# Side-chain replacements in a minibinder against Minus agglutinin

A surface that mixes exposed hydrophobic side chains with clustered carboxylates sets a binder two tasks: covering the nonpolar patch, and compensating the charged groups for any water it displaces. The site considered here, on Minus agglutinin from Cystobacterineae, is such a surface. All structures, and the direction of every change in binding, are computational predictions that no measurement has confirmed.

Target sequence: MDVLVDGKHFDALQVGVRVLWEIKTDQFDTYSLFLQNQVANDEAEELREERDIATACGYGFVVGVSSAAHRAALLQREPRLTIVVTGCER

Starting binder, 92 residues: QNLEVKITQEEFGNILFAKFTVRDIKDKSRKRERFYLIFDKDKKEAKFYREGQRQLKVEIKGDRAEGKVKINDNKLILILDKKTKEVKVEIV

Modelled complex:
């Protein structure tokens, strides 16, 4: 189920605190280093855009990932993202 | 069919990398889908991935490598011609 804000889809809305969530519950740890780099570049660019939309519309923005390695790769590229390691897989 | 497909590809040394973006142009409530191809030109090995998931099964038909996916009610075939390095998608 998606939440649509200003033409962008987010995975969830935490209503009481007005926080939009984007969940990346992928198999990142299982990818080769090459694929990890390509995926992280791709995701970081899109997550920056989603953060900008969320904050412009008055929402907080949080990214959920399934591993510490995934969090580290994203923060290397976009250090201002708020990223939580959930431990959940899709 | 209501799917729009965008493909970009780049080469990084011996690796051909392709990114597929698929959108439902009539149902804007659906999030875009993303797929990846990694082709090792030295080993002649093709791997397809759906974003966030394990490697897809790869079917080899001569010079053609295929990854099959289902999006809603549509079946898509992600295709690499290993000889020409042409990358495309067929919607079934």
């Amino acid at each position: 189920m998606d939440v649509l804000v200003d033409g962008k889809h987010f995975d969830a809305l935490q209503v009481g605190v007005r926080v939009l969530w984007e969940i990346k519950t992928d198999q990142f740890d299982t990818y080769s280093l090459f694929l990890q780099n390509q995926v992280a570049n791709d995701e970081a660019e899109e997550l920056r855009e989603e953060r900008d939309i969320a904050t412009a519309c008055g929402y907080g923005f949080v990214v959920g990932v399934s591993s510490a390695a995934h969090r580290a790769a994203l923060l290397q590229r976009e250090p201002r993202l708020t990223i939580v390691v959930t431990g959940c897989e899709r | 069919q209501n799917l729009e497909v965008k493909i970009t590809q780049e080469e990084f040394g011996n690796i051909l990398f392709a990114k597929f973006t698929v959108r439902d142009i009539k149902d804007k409530s659906r999030k875009r889908e993303r797929f990846y191809l990694i082709f090792d030109k030295d080993k002649k090995e093709a791997k397809f991935y759906r974003e966030g998931q394990r490697q897809l099964k790869v079917e080899i038909k001569g010079d053609r490598a295929e990854g099959k996916v289902k999006i809603n009610d549509n079946k898509l075939i992600l295709i690499l011609d290993k000889k020409t390095k042409e990358v495309k998608v067929e919607i079934v």

The target presents a helical face bearing Phe34, Leu35, Gln38 and Val39, followed by the acidic Asp42, Glu43, Glu46 and Glu49. Neighbouring strands and loops supply His9, Asp11, Glu22 and Lys24 through Gln27. The binder lays its strands against the helix and reaches the other residues mainly with loops. Each trial makes one replacement in the template, meaning the best design so far, and is compared with it.

## Trial 1: F17L

F17L, in the binder's second strand, is expected to help. Leucine packs against target Phe34 and Gln38 just as phenylalanine does, while binder Lys19 gains a hydrogen bond to Gln38. The smaller side chain may leave its neighbours more room. Leu17 enters the template.

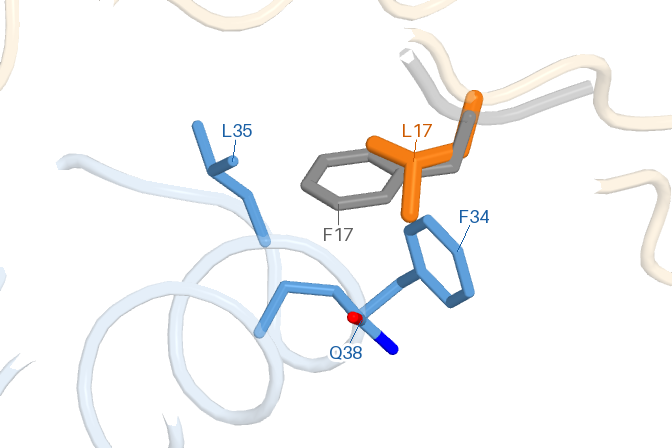
F17L beside target Phe34, Leu35 and Gln38, with the old side chain in gray, the new one in orange and target residues in blue. Only one of the repeated predictions is pictured each time, with dashes for its possible hydrogen bonds; the description keeps to bonds found in a majority of the models.

## Trial 2: K31V

The loop replacement K31V ranks far lower. Binder Lys31 lies against target His9 and forms salt bridges with Asp11 and Glu22. Short, uncharged valine cannot supply those bridges, and the variant cannot be placed reliably on the target.

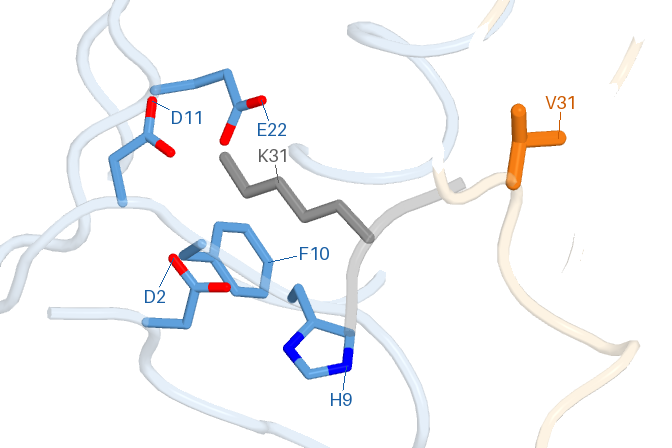
K31V overlaid on the earlier design's pose, near target His9, Asp11 and Glu22.

## Trial 3: R54W

R54W, in the fifth strand, is expected to hurt considerably. Binder Arg54 rests on target Gln27 and hydrogen-bonds to the backbone of target Arg90, whereas tryptophan finds no lasting partner. Binder Gly52 also loses bonds to target Gln27 and Tyr31 and gains one to Thr25, suggesting that the bulky ring disturbs the adjacent loop.

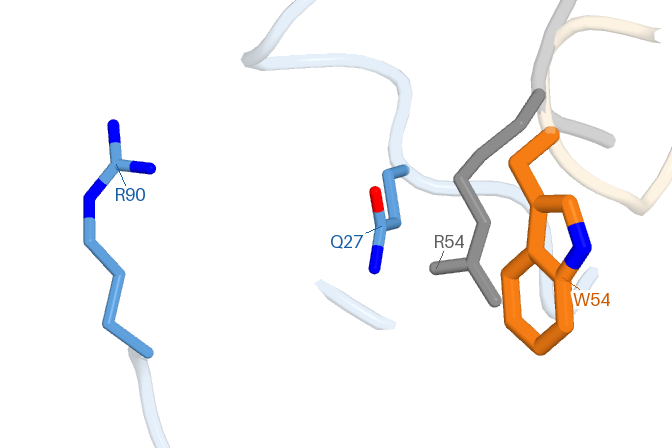
R54W with target Gln27 and Arg90.

## Trial 4: K31Q

With K31Q, the design ranks much lower. Glutamine only grazes target Asp2, Asp11 and Glu22, and both of lysine's salt bridges disappear. Taken with valine, this suggests that the position needs positive charge, for which a neutral hydrogen-bond donor is no substitute.

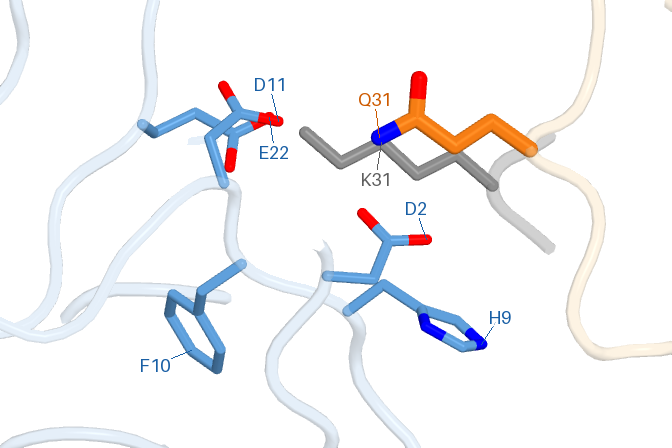
K31Q with target Asp2, His9, Asp11 and Glu22.

## Trial 5: E51Q

E51Q leaves the ranking essentially unchanged. Binder Glu51 sits in a loop near the like charges of target Glu43 and Glu46. Glutamine removes that repulsion and hydrogen-bonds to Glu43, but this is apparently insufficient, and the template keeps glutamate.

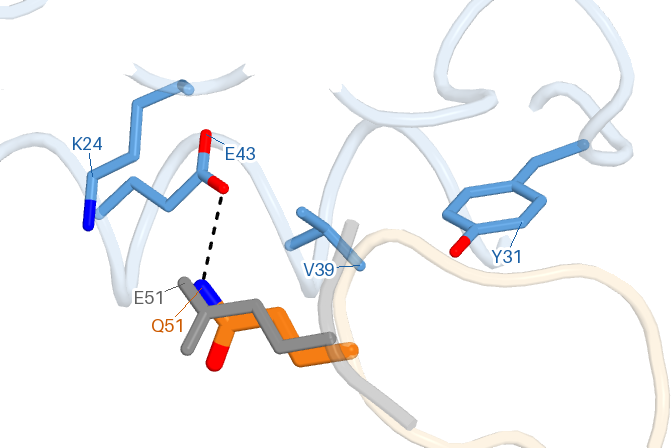
E51Q with target Lys24, Tyr31, Val39 and Glu43.

## Trial 6: E51M

E51M ranks higher. Methionine also removes the negative charge, and it packs against target Asp42 and Glu43. Next door, binder Gly52 trades its backbone pairing with target Gln27 for one with Thr25. Since glutamine makes no difference, the benefit probably comes from nonpolar packing or the resettled loop, beyond charge removal alone. Met51 is carried forward.

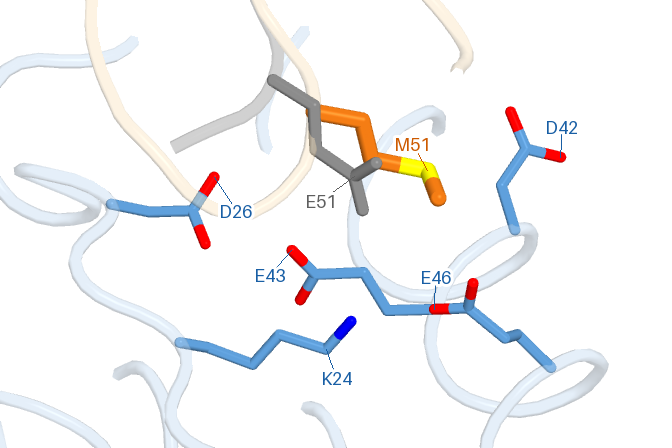
E51M with target Lys24, Asp42, Glu43 and Glu46.

## Trial 7: S29H

No appreciable change in rank follows S29H. Serine in this binder loop touches target Gly7 and hydrogen-bonds to His9; histidine keeps only the Gly7 contact. The hydrogen bond thus seems dispensable, though serine stays in the template.

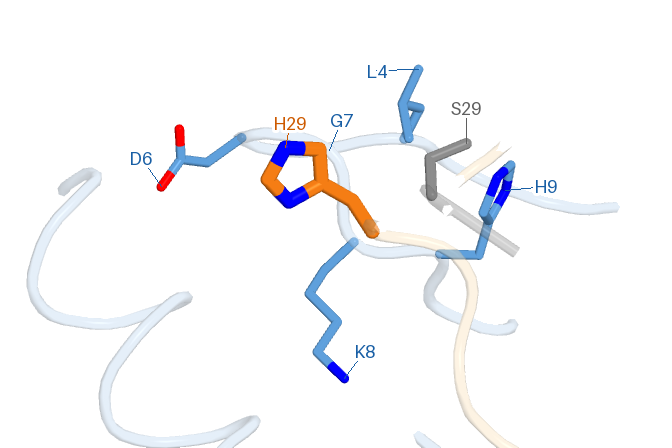
S29H with target Gly7, Lys8 and His9.

## Trial 8: Y36M

Y36M, in the third strand, is expected to hurt substantially. Binder Tyr36 covers target Leu35 and Val39 and hydrogen-bonds to Asp42. Methionine touches Gln38, Val39 and Asp42 but gives up both Leu35 and the hydrogen bond, and binder Lys19 loses its salt bridge to Asp42. A ring tipped with a hydroxyl appears well suited to this boundary between nonpolar and acidic surface.

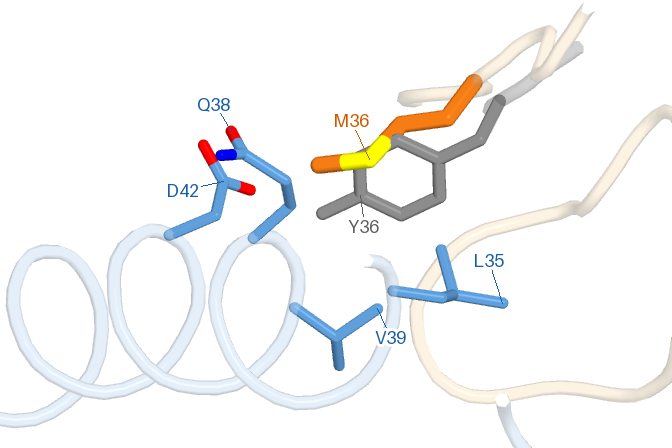
Y36M with target Leu35, Gln38, Val39 and Asp42.

## Trial 9: M51G

The variant M51G ranks far below the template. Methionine's packing on target Asp42 and Glu43 gives way to a faint touch on Val39 and Glu43, and binder Gly52 loses hydrogen bonds to Thr25, Asp26 and Glu43. The side chain at position 51 may therefore help hold the loop in place.

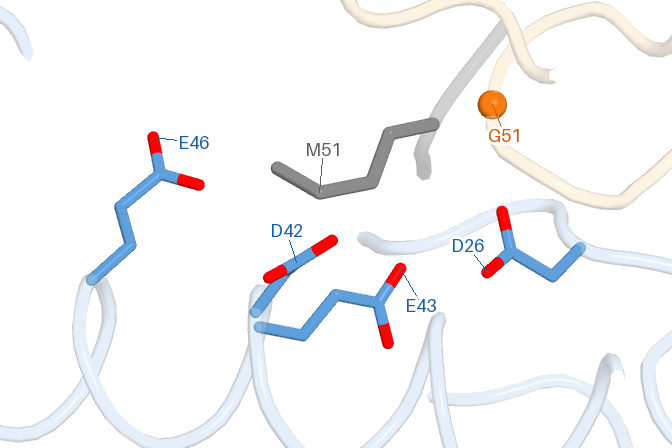
M51G with target Asp26, Asp42, Glu43 and Glu46.

## Trial 10: R50K

R50K, in the fourth strand, is expected to hurt. Binder Arg50 scarcely reaches target Asp26, and lysine makes no persistent contact, so direct interactions explain little. The effect may be indirect, as binder Arg34 loses its salt bridge to target Asp42 and Met51 no longer packs there.

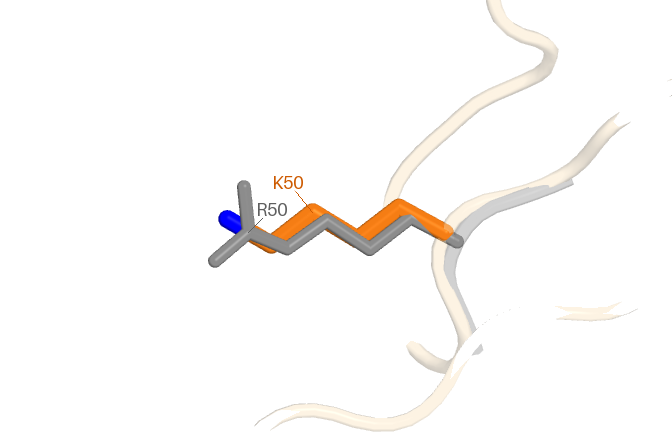
R50K, with no target residue near enough to be drawn.

## Trial 11: R54K

R54K ranks about level with the template. Lysine exchanges arginine's packing and hydrogen bond at target Arg90 for packing on Gln27, while binder Gly52 shifts from target Thr25 to Gln27 and Tyr31. The Arg90 contacts seem replaceable, but lysine is not adopted.

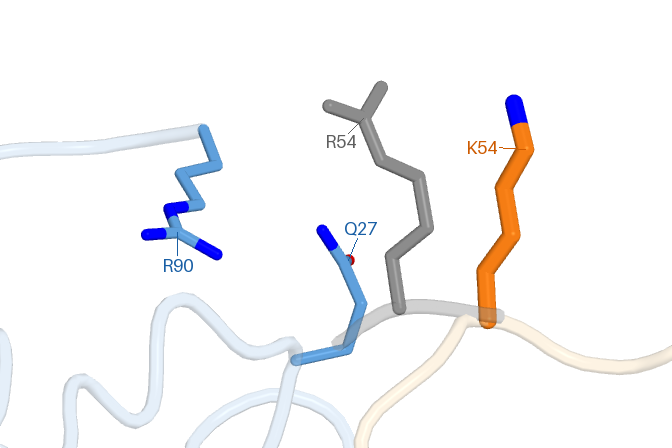
R54K with target Gln27 and Arg90.

## Trial 12: G52E

G52E is expected to hurt markedly. Glycine in this binder loop pairs backbone to backbone with target Thr25 and also bonds to Asp26 and Glu43. Glutamate keeps hydrogen bonds to Thr25 and Asp26 and adds a salt bridge to Lys24, but it loses the backbone pairing and the Glu43 bond, and approaches the like charge of Glu22. A side chain here may obstruct close approach of the two backbones.

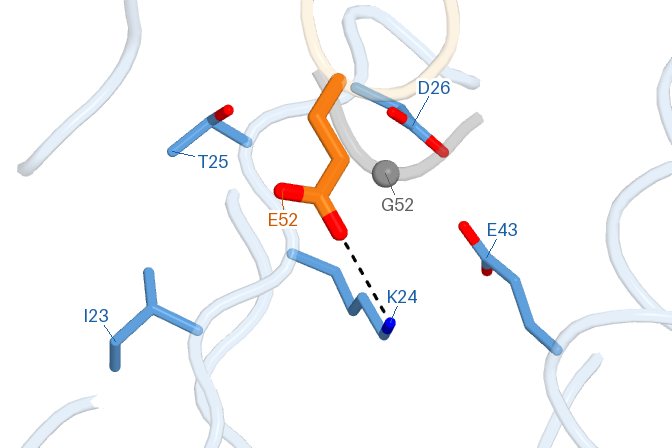
G52E with target Lys24, Thr25, Asp26 and Glu43.

## Trial 13: R54E

Reversing the charge with R54E lowers the rank. Glutamate gives up the contacts with target Arg90 and only brushes Gln27. Lysine loses the same contacts without penalty, so the cause may be the negative charge near an acidic target, although no specific repulsion appears.

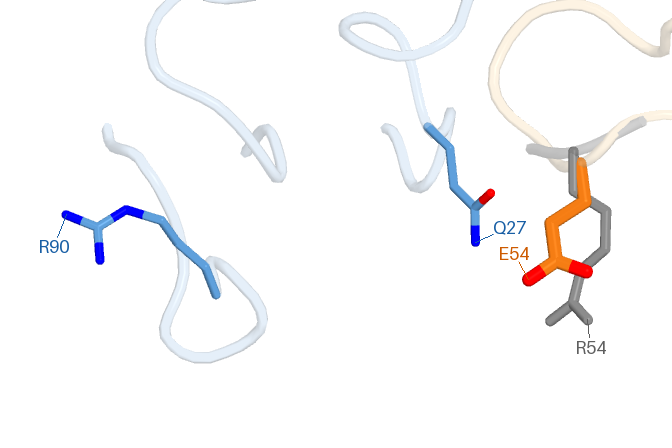
R54E with target Gln27 and Arg90.

## Trial 14: K19L

K19L, in the second strand, ranks far lower. Binder Lys19 hydrogen-bonds to target Gln38 and forms a salt bridge with Asp42. Leucine can do neither, and no dependable model of the complex emerges, which suggests that these polar contacts help anchor the binder on the helix.

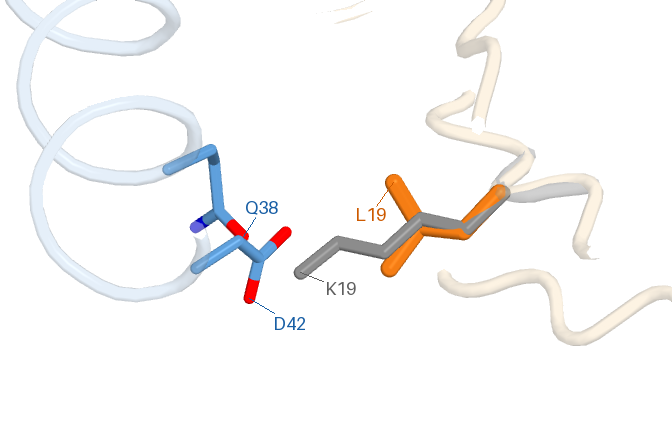
K19L overlaid on the earlier design's pose, near target Gln38 and Asp42.

## Trial 15: G52K

G52K is expected to hurt. Lysine forms salt bridges with target Asp11 and Glu22, but comes near the positive Lys24 and, like glutamate, forfeits glycine's backbone pairing with Thr25. Since both charges rank lower, the presence of a side chain is the likelier problem.

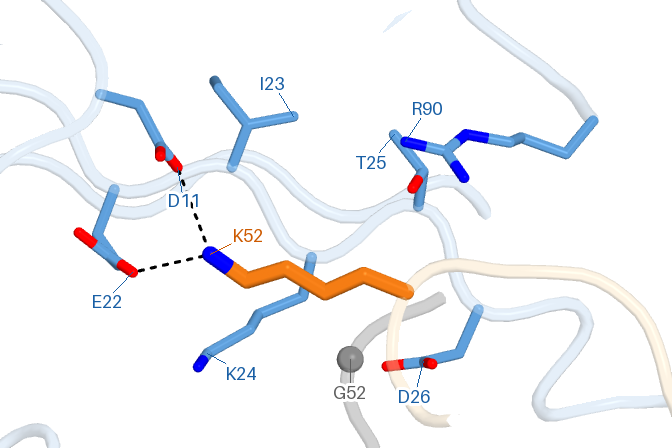
G52K with target Asp11, Glu22, Lys24, Thr25 and Asp26.

## Trial 16: R54G

R54G is expected to help. Glycine abandons the contacts with target Arg90 and makes only slight contact with Asp26 and Tyr31. Binder Gly52, however, now pairs with the backbone of Asp26 as well as Thr25, while losing its Glu43 bond. Added flexibility may let the loop seat better, a freedom that tryptophan, lysine and glutamate would not give. Gly54 joins the template.

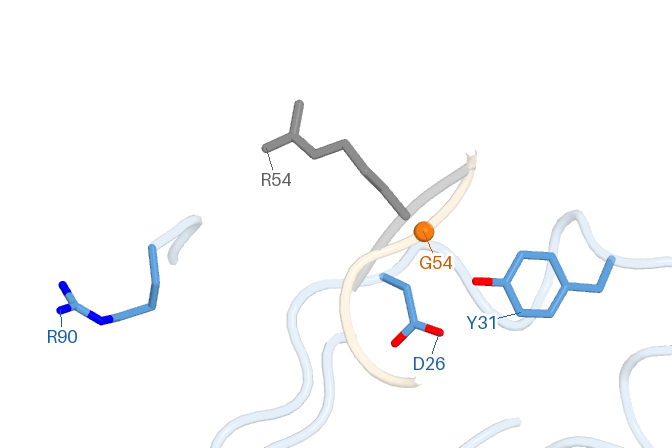
R54G with target Asp26, Tyr31 and Arg90.

## Trial 17: G52K with Gly54 present

On the new template, G52K ranks much lower. Lysine forms a salt bridge with target Asp11 and retains a hydrogen bond to Thr25, but glycine's backbone pairing with Thr25 and Asp26 is lost. The penalty is greater than before, perhaps because there is more pairing to lose. Gly52 stays.

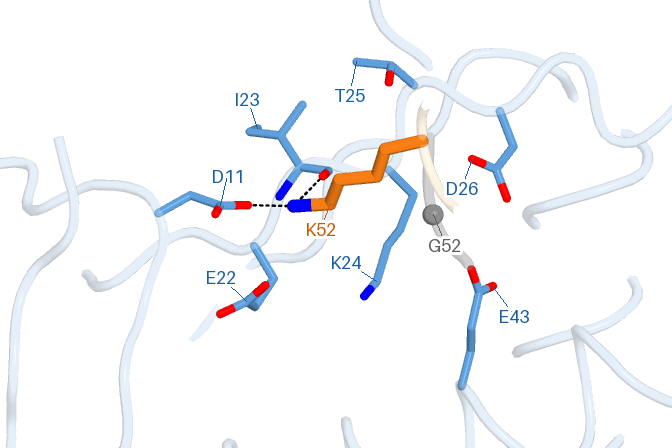
G52K in the Gly54 design, with target Asp11, Glu22, Thr25 and Asp26.

## The final design

The best design combines F17L, E51M and R54G. It ranks far higher than the start, and its interface is predicted with confidence.

Final sequence: QNLEVKITQEEFGNILLAKFTVRDIKDKSRKRERFYLIFDKDKKEAKFYRMGQGQLKVEIKGDRAEGKVKINDNKLILILDKKTKEVKVEIV

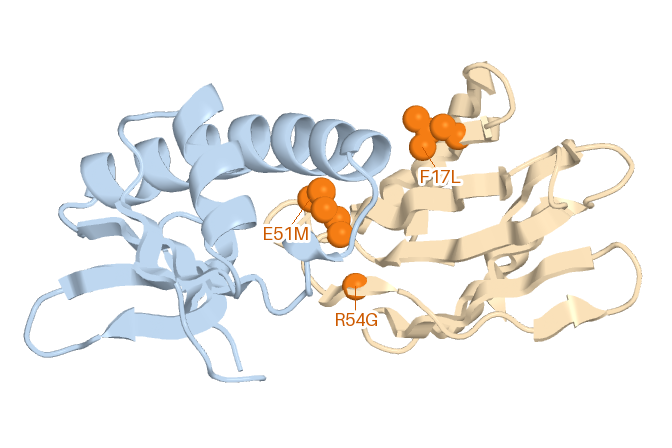
The final complex, with the target in pale blue, the binder in pale orange and the side chains that differ from the start as orange spheres.

## What this target asks of a binder

The predictions favor nonpolar cover for the helix and well-placed positive charges around it. Binder Leu17 covers target Phe34 and Gln38, supported on the hydrophobic patch by binder Phe12, Ile38 and Tyr49, which are untested. Binder Tyr36 joins nonpolar packing to a hydrogen bond with target Asp42. Lysine is favored at binder position 19, facing target Gln38 and Asp42, and at 31, facing Asp11 and Glu22.

Beside target Thr25 and Asp26, the predictions favor backbone contact: glycine at binder positions 52 and 54, a long nonpolar side chain at 51 lying on target Glu43, and arginine retained at 50. They disfavor neutralizing either lysine, replacing the ring at 36 with methionine, removing the side chain at 51, or placing tryptophan or glutamate at 54. A charged side chain at 52 is also disfavored, even when it makes a new salt bridge.